The target is acyl carrier protein from Streptomyces.

Target sequence: MYEKVKSLLTDVFKVPEDQITPESTLEMLGLDSLAAVEFALALEKDFGVEVSDDEVVELERLDKIVDLVESRVRAA

Starting nanobody, numbered sequentially along its chain: QVQLQESGGGLVQAGGSLRLSCVASGRISDDDLTVWFRQAPGKERKFVAAIRGGETKYAESVKGRFTISRDNAKNTVHLQMNSLKPEDTAVYYCHSGPYGGYESYWGKGTQVTVSS

Predicted structure:
């Protein structure tokens, strides 16, 4: 799951791969509040689960966002 | 370059309804993601609703009250806003673009004011 989300950040949001770690926050990766909304929508599209922009902003860290997505994919 | 025009805002009493329109000047693909945001004075811009193809998504604060829809024949996206509350007062912005590696397009916004 983490590697798929990382690929989304590099391919769609053009985040340099070497800047992405599990501990990265959206702010550290240069994503503003609009990009956070688009990121949440992209996660929903690519993984078929509900994710709100509020949840993405609240979690902040990439590893926590990935954990949320994984848990919801398993629950589907 | 695609330009977006929002319209349909205005002053309405609480409990009232408005319908916003977002008209694109250029061709929009069915795969494009169209999103409504709103920004109250002194606040950050917040997600309201999105549509892509036949799929819709809403912010929790507007579920059951707002409906987003797309008229492909008119290249227009609508936001039907019912049961309006004073906290819905904001400038509403339309954003649209191709999914996956976007140039973002924003309109100038349309003011919605809900009085008590």
């Amino acid at each position: 799951m983490y590697e798929k989300v990382k690929s989304l950040l590099t391919d769609v949001f053009k985040v340099p791969e070497d800047q992405i770690t599990p501990e990265s926050t959206l702010e550290m990766l240069g994503l503003d509040s609009l990009a956070a909304v688009e990121f949440a929508l992209a996660l929903e599209k690519d993984f078929g689960v509900e994710v709100s922009d509020d949840e993405v902003v609240e979690l902040e860290r990439l590893d926590k966002i990935v954990d949320l997505v994984e848990s919801r994919v398993r629950a589907a | 370059q695609v330009q977006l025009q929002e319209s349909g805002g205005g002053l309405v009493q609480a409990g009232g309804s408005l319908r916003l329109s977002c008209v694109a000047s250029g061709r929009i693909s069915d795969d494009d993601l169209t999103v409504w945001f709103r920004q109250a004075p002194g606040k950050e811009r917040k997600f309201v609703a999105a549509i892509r193809g036949g799929e819709t998504k809403y912010a929790e604060s507007v579920k059951g009250r707002f409906t987003i829809s797309r008229d492909n024949a008119k290249n227009t996206v609508h936001l039907q806003m019912n049961s309006l509350k004073p906290e819905d007062t904001a400038v509403y912005y339309c954003h649209s673009g191709p999914y996956g590696g976007y140039e973002s397009y924003w309109g100038k916004g349309t003011q919605v004011t809900v009085s008590s």

All structures and outcomes here are computed predictions of the interface, and none has been tested by experiment.

## Candidate 1: p.Tyr99Leu

The swap p.Tyr99Leu falls in the binder's CDR3 loop. The starting design cannot be placed reliably on the target, so Tyr99 has no assignable partners. The swap is predicted to be tolerated, without gain, and the start remains the incumbent, or best design so far. The pose stays uncertain.

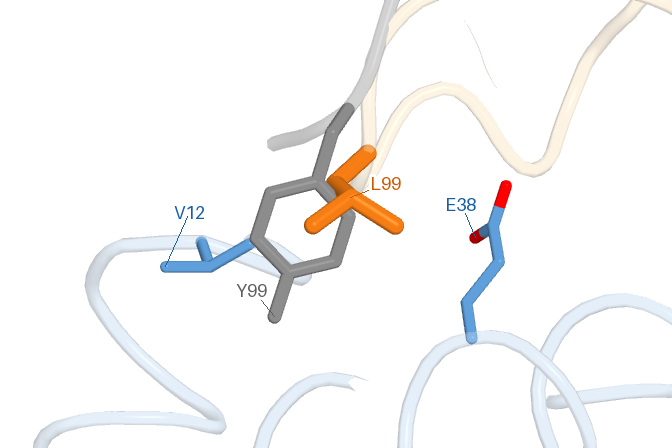
The swap p.Tyr99Leu is overlaid near target Val12 and Glu38, with the old side chain gray, the new orange and target residues blue. These views use one predicted model apiece and draw its polar contacts as dashes; the text follows the consensus of the predictions, so the two can differ.

## Candidate 2: p.Tyr99Trp

Here p.Tyr99Trp enlarges the same unplaced tyrosine. This candidate is a poorer predicted binder and is dropped. Neither version docks convincingly, so contacts cannot explain the difference.

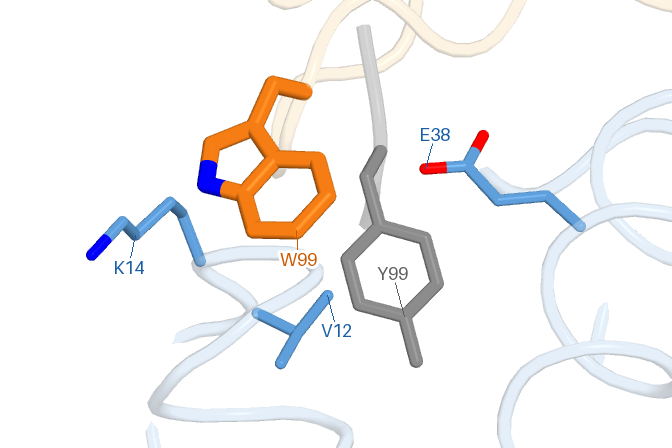
An overlay shows p.Tyr99Trp with target Val12, Lys14 and Glu38.

## Candidate 3: Swaps in all three loops

The binder, still without defined contacts, receives p.Leu33Ile in CDR1, p.Arg52Asn and p.Ala59Asn in CDR2, and p.Tyr99Trp in CDR3. The modelled interface improves, and this becomes the incumbent.

A credible pose now appears against a target helix. Binder Ile33 rests on target Glu38 and Leu41, while binder Trp99 covers both, plus Ala42 and Lys45. Binder Asn52 hydrogen-bonds to target Lys45, and binder Asn59 grazes target Asp54. Removing an arginine near that lysine may relieve repulsion, but no swap can be credited individually.

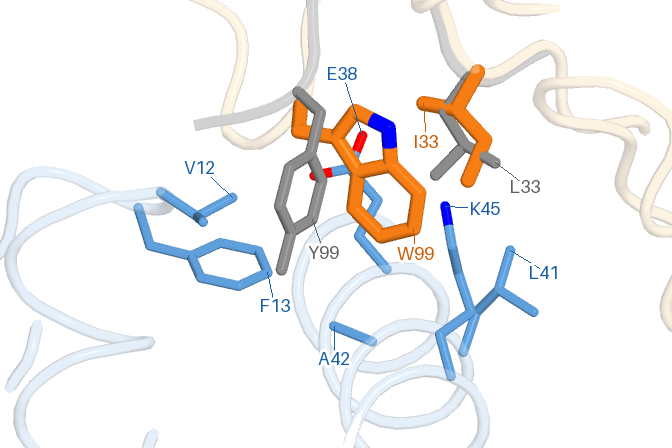
An overlay shows p.Tyr99Trp and p.Leu33Ile with target Val12, Phe13, Glu38, Leu41, Ala42 and Lys45.

## Candidate 4: Positions 33, 52, 57 and 100

This candidate combines p.Ile33Gln, p.Asn52Asp, p.Lys57Arg and p.Gly100Tyr. Binder Ile33 and Asn52 hold the contacts just described. In CDR2, Lys57 lies on target Leu41, forms a salt bridge with Glu44 and hydrogen-bonds to the Val51 backbone. In CDR3, the Gly100 backbone hydrogen-bonds to target Glu38.

The set is predicted to be damaging and is discarded. The pose becomes unreliable, and with several contacts altered together, the cause is unresolved.

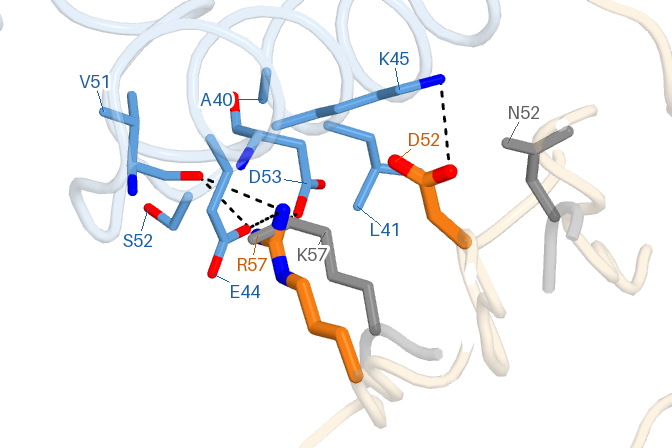
The swaps p.Lys57Arg and p.Asn52Asp appear with target residues including Leu41, Glu44, Lys45 and Val51.

## Candidate 5: p.Pro98Asn

The swap p.Pro98Asn replaces a CDR3 proline that only brushes target Glu38. The modelled interface deteriorates, so proline stays. No dependable pose remains. Because proline restricts backbone motion, it may help shape the loop despite making so little contact.

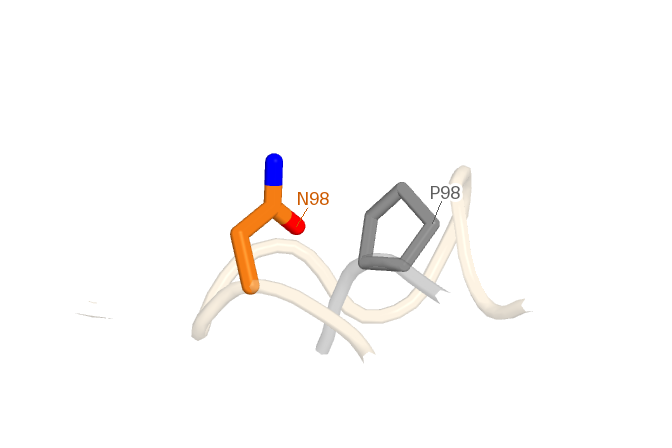
The swap p.Pro98Asn is shown with no target residue near enough to draw.

## Candidate 6: p.Glu55Phe

In CDR2, p.Glu55Phe replaces a glutamate in marginal contact with target Lys45. The result is a better predicted binder and the new incumbent.

Binder Phe55 lies across target Leu41, Glu44 and Lys45. Glutamate and lysine have hydrocarbon stems beneath their charged tips, which probably join the leucine in offering the ring a nonpolar surface. Binder Phe47 and Ala50 also gain target Leu41, although some contacts with target Ser33, Leu34 and Asp53 disappear.

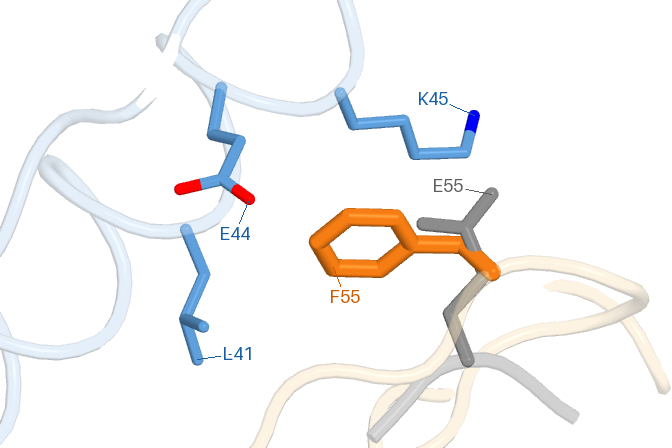
Target Leu41, Glu44 and Lys45 are drawn around p.Glu55Phe.

## Candidate 7: p.Gly100Ile

With p.Gly100Ile, a branched side chain is added where the binder's backbone hydrogen-bonds to target Glu38. The swap is predicted to be damaging and is not kept. That bond survives, but contacts shift elsewhere: target Leu41 gains binder Ile33 and loses binder Phe47 and Ala50. Branching so close to the backbone may fit this loop poorly.

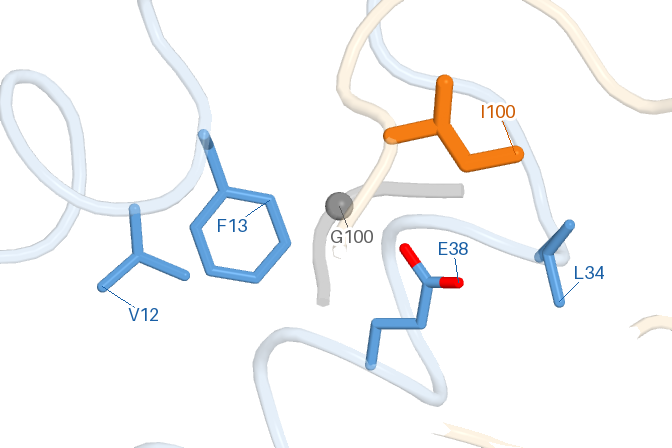
The swap p.Gly100Ile is shown beside target Val12, Phe13, Leu34 and Glu38.

## Candidate 8: p.Phe55Gly

The swap p.Phe55Gly removes the binder ring covering target Leu41, Glu44 and Lys45. The modelled interface deteriorates sharply, and the incumbent stands. The binder can no longer be placed with confidence, which suggests that this ring is an anchor.

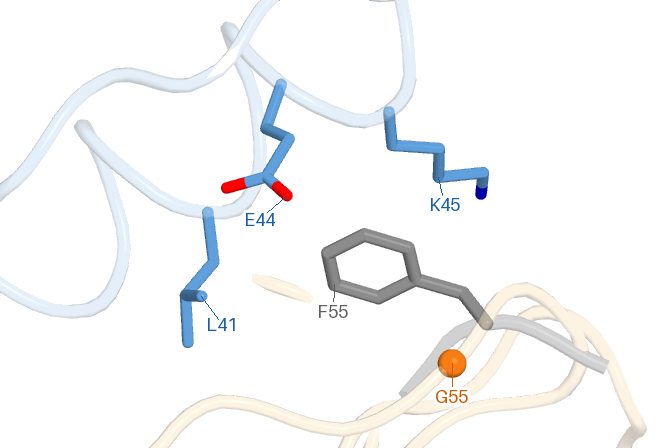
The site of p.Phe55Gly is shown with target Leu41, Glu44 and Lys45.

## Candidate 9: Positions 52, 98, 100 and 101

Here p.Asn52Phe accompanies p.Pro98Val, p.Gly100Phe and p.Gly101Phe. Binder Asn52 sits against target Lys45, while binder Pro98 and Gly101 skim target Glu38, the partner of the Gly100 backbone. Together the swaps give a poorer predicted binder, and none is carried forward.

Binder Phe52 still meets target Lys45. Binder Phe100 keeps the backbone bond and reaches target Phe13 and Leu31, and binder Phe101 reaches target Lys14. Binder Val98 has no stable partner. The added contacts do not explain the decline, though losing the proline, unfavorable alone in candidate 5, may contribute.

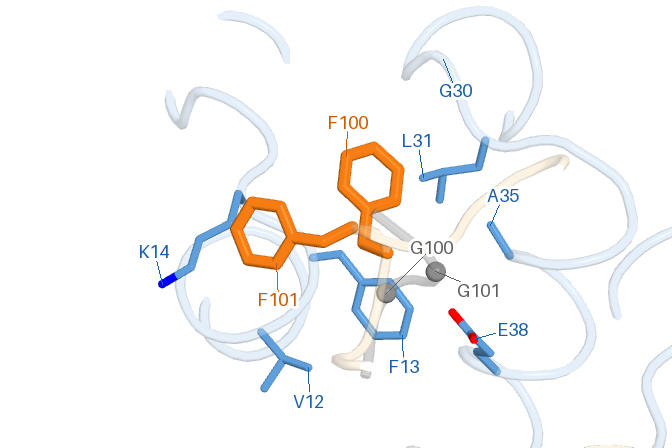
The swaps p.Gly100Phe and p.Gly101Phe appear with target residues including Phe13, Lys14, Leu31 and Glu38.

## Candidate 10: p.Val35Ala

In CDR1, p.Val35Ala shortens a side chain that only just reaches target Leu41. This is predicted to be damaging, so valine remains. Binder Ala35 makes no lasting contact. Despite gains elsewhere, binder Phe37 loses target Val37, and binder Phe47 and Ala50 lose target Leu41. Bulk at position 35 may support the surrounding packing.

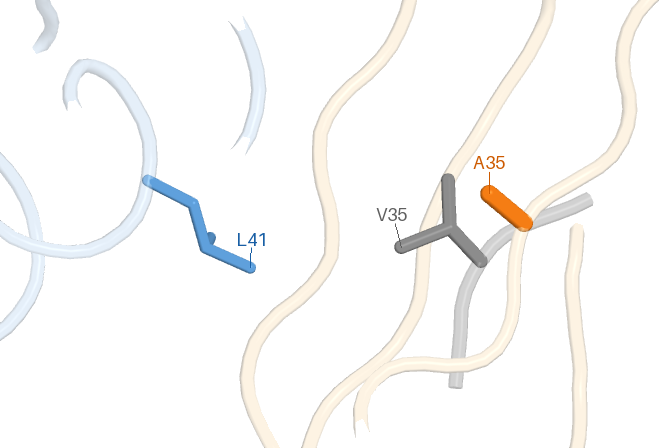
Target Leu41 is drawn beside p.Val35Ala.

## Candidate 11: p.Trp99Tyr

The swap p.Trp99Tyr restores the starting residue where binder tryptophan spans target Val12, Glu38, Leu41, Ala42 and Lys45. The modelled interface deteriorates, leaving the incumbent in place. Tyrosine keeps target Val12, Glu38 and Ala42 but misses Leu41 and Lys45. With this pose and loop sequence, the broader ring probably covers the helix better.

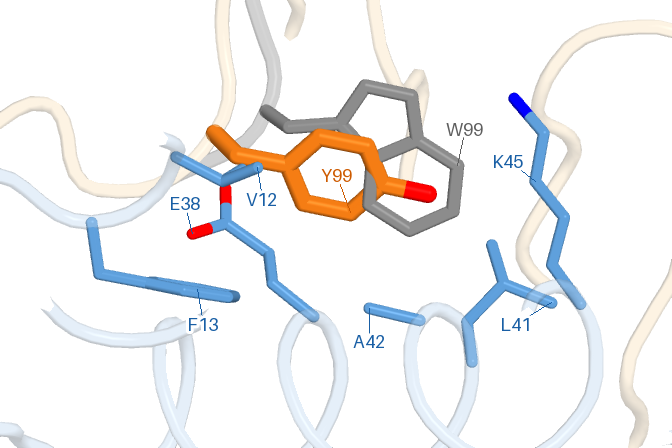
The swap p.Trp99Tyr is shown with target Val12, Phe13, Glu38, Leu41, Ala42 and Lys45.

## Candidate 12: p.Lys57Asn

With p.Lys57Asn, a neutral amide replaces the binder lysine that touches target Leu41 and forms a salt bridge with Glu44. The swap is predicted to be tolerated, and the incumbent is unchanged. Asparagine still touches target Leu41 and hydrogen-bonds to Glu44, so positive charge here appears dispensable.

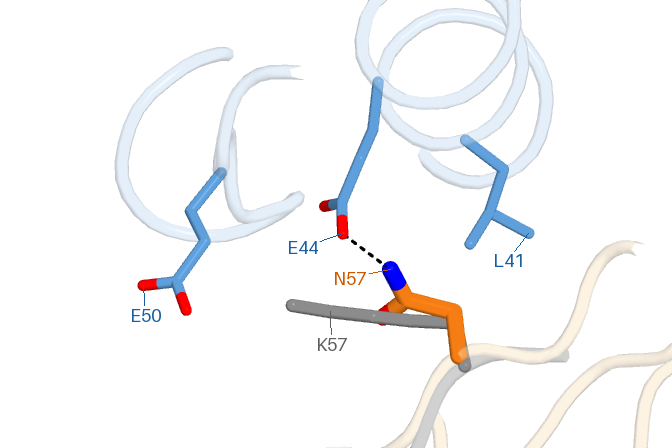
Target Leu41, Glu44 and Glu50 accompany p.Lys57Asn.

## Candidate 13: p.Val35Met

The swap p.Val35Met lengthens the binder residue at the edge of target Leu41. The modelled interface improves greatly, and this candidate becomes the incumbent. Binder Met35 presses against target Glu38 and Leu41. Its long, flexible side chain plausibly fills space that valine leaves open, consistent with alanine faring worst of the three.

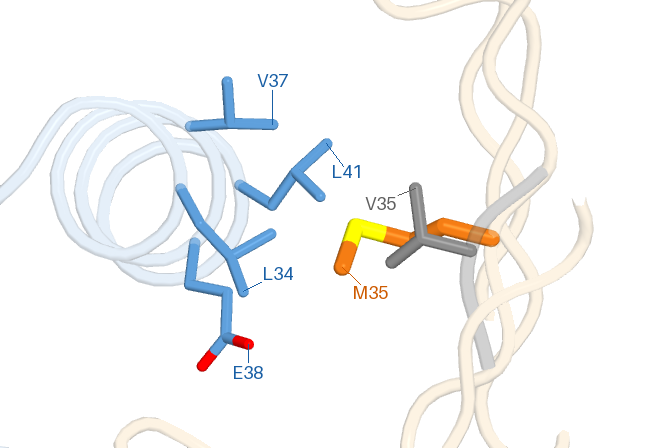
The swap p.Val35Met appears among target Leu34, Val37, Glu38 and Leu41.

## Candidate 14: p.Ile33Leu

In CDR1, p.Ile33Leu reverts a residue that contacts target Leu41. The reversion is predicted to be advantageous and is kept. Binder Leu33 touches target Glu38 as well as Leu41. Since the two side chains are isomers, the gain probably reflects shape. A swap inherited from a successful group is therefore worth retesting alone.

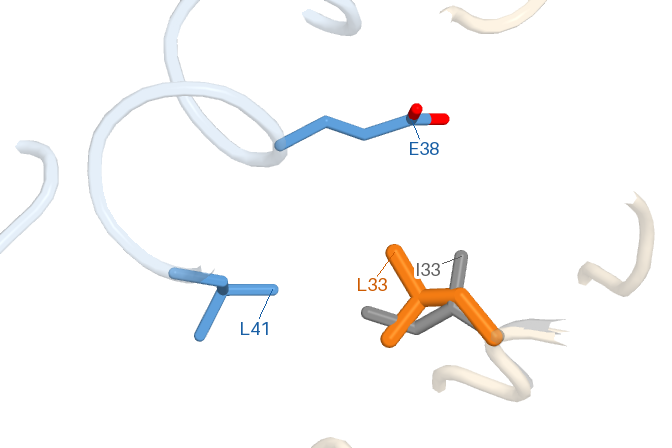
Target Glu38 and Leu41 are shown with p.Ile33Leu.

## Candidate 15: Positions 52, 57, 99 and 100

This candidate carries p.Asn52Met, p.Lys57Phe, p.Trp99Gly and p.Gly100Phe. Beforehand, binder Asn52 grazes target Lys45, and binder Lys57 contacts target Leu41 and pairs with Glu44. Binder Trp99 covers target Val12, Leu41, Ala42 and Lys45, while the binder's Gly100 backbone bonds to target Glu38. The combination is a better predicted binder, and all four swaps enter the incumbent.

Binder Met52 leans on target Lys45, and binder Phe57 spreads over target Ala40, Leu41, Glu44, Val51 and Ser52. Binder Gly99 makes little contact, but its neighbor Phe100 meets target Val12, Phe13 and Glu38 while keeping the backbone bond. Binder Asn59 gains hydrogen bonds to target Asp53 and Asp54. Binder Met35 moves from target Glu38 and Leu41 to Leu34, and binder Leu33 loses target Leu41.

Glycine may give the adjacent ring room to take over part of tryptophan's role, but the individual contributions cannot be separated.

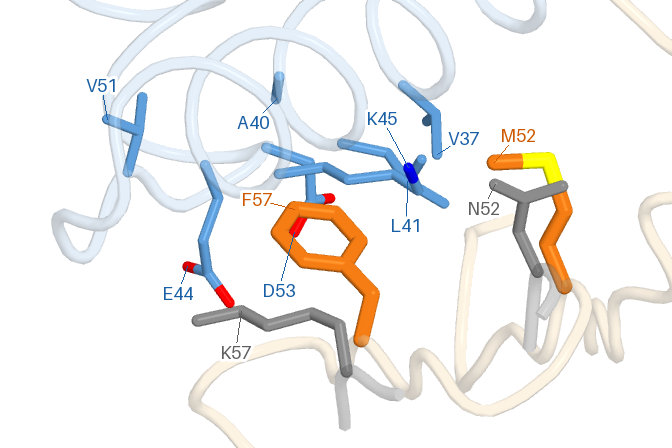
The swaps p.Lys57Phe and p.Asn52Met appear with target residues including Ala40, Leu41, Glu44, Lys45 and Val51.

## Candidate 16: p.Phe55Pro

The swap p.Phe55Pro replaces the CDR2 ring lying over target Leu41, Glu44 and Lys45. It is predicted to be severely damaging and is rejected. Proline finds no consistent partner, and binder Phe57 loses target Ala40 and Val51. As with glycine, lost aromatic packing is the likely cause, perhaps compounded by an altered loop shape.

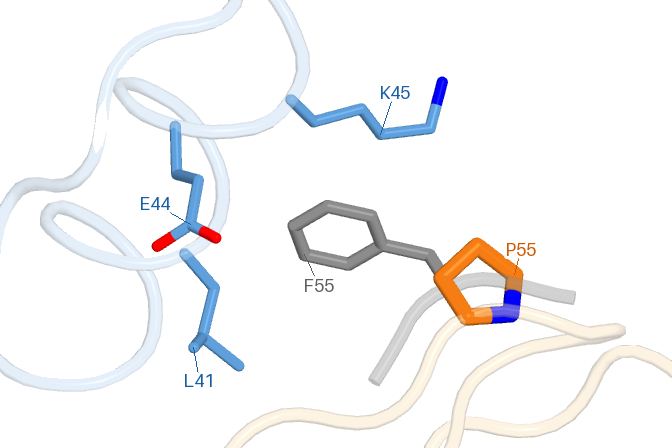
The swap p.Phe55Pro is drawn with target Leu41, Glu44 and Lys45.

## Candidate 17: Positions 35, 55, 57 and 100

Here p.Met35Val, p.Phe55Arg, p.Phe57Arg and p.Phe100Gly come together. Binder Met35 touches target Leu34, the two CDR2 rings share target Leu41 and Glu44, and binder Phe100 covers target Val12, Phe13 and Glu38. A far poorer predicted binder results, so the incumbent holds.

No trustworthy pose survives. Stripping away so much nonpolar contact probably outweighs any attraction between arginine and this acidic target, though no single swap can be blamed.

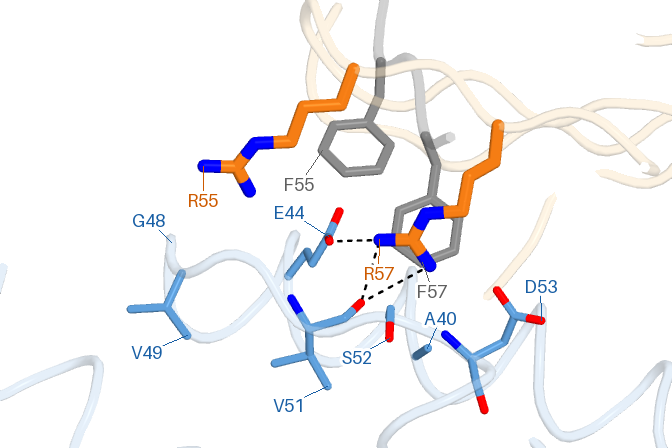
The swaps p.Phe57Arg and p.Phe55Arg appear with target residues including Ala40, Glu44, Val51 and Asp53.

## Candidate 18: p.Met52Trp

In CDR2, p.Met52Trp enlarges the residue resting on target Lys45. The modelled interface deteriorates markedly, and methionine stays.

Tryptophan reaches target Leu41 and Ala42 as well as Lys45. Other contacts rearrange: binder Lys46 gains a salt bridge to target Asp54, for example, while binder Leu33, Met35 and Phe47 lose target Glu38, Leu34 and Asp53, respectively. The rigid ring may win local contact by shifting the rest of the binder out of position.

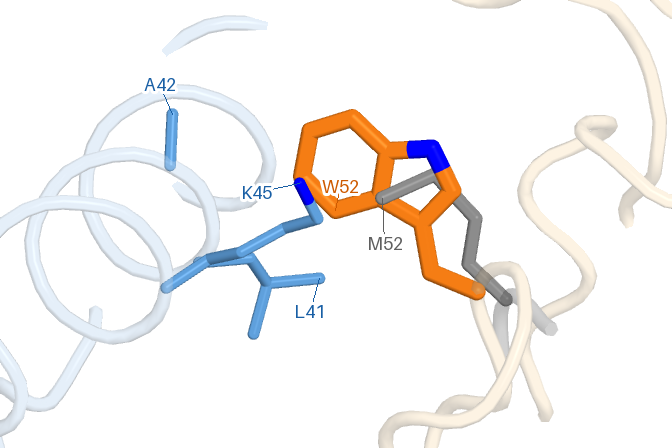
Target Leu41, Ala42 and Lys45 are drawn around p.Met52Trp.

## What the predictions favor

Candidate 15 is the best design overall, a far better predicted binder than the start, with a confidently modelled interface.

Final sequence: QVQLQESGGGLVQAGGSLRLSCVASGRISDDDLTMWFRQAPGKERKFVAAIMGGFTFYNESVKGRFTISRDNAKNTVHLQMNSLKPEDTAVYYCHSGPGFGYESYWGKGTQVTVSS

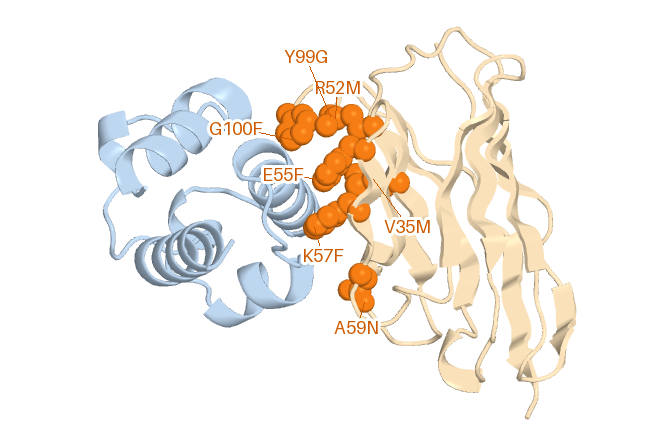
The final complex shows the target in pale blue and the binder in pale orange, with side chains that differ from the start as orange spheres.

The predictions favor nonpolar coverage of the target's helical face from Leu34 to Lys45. Binder Phe55, the best-supported anchor, joins Phe57 over target Leu41 and Glu44. Binder Phe100 extends coverage to target Val12 and Phe13 while its backbone bonds to target Glu38. The benefit of binder Phe57 and Phe100 is seen only as part of a group with Met52 and Gly99.

In CDR1, the models prefer leucine at 33 and a long, flexible methionine at 35. Binder Phe37 and His95 add packing against target Leu34, and binder Phe47 against target Val37 and Asp53. Polar partners suit the neighboring acidic stretch: binder Asn59 hydrogen-bonds to target Asp53 and Asp54, and binder Lys63 pairs with target Glu50, although binder Glu60 brings a like charge close to it.

On the binder, the predictions argue against removing the ring at 55, placing tryptophan at 52, shrinking 35, putting isoleucine at 100 or replacing Pro98. They favor added bulk only where it fits with the rest of the interface.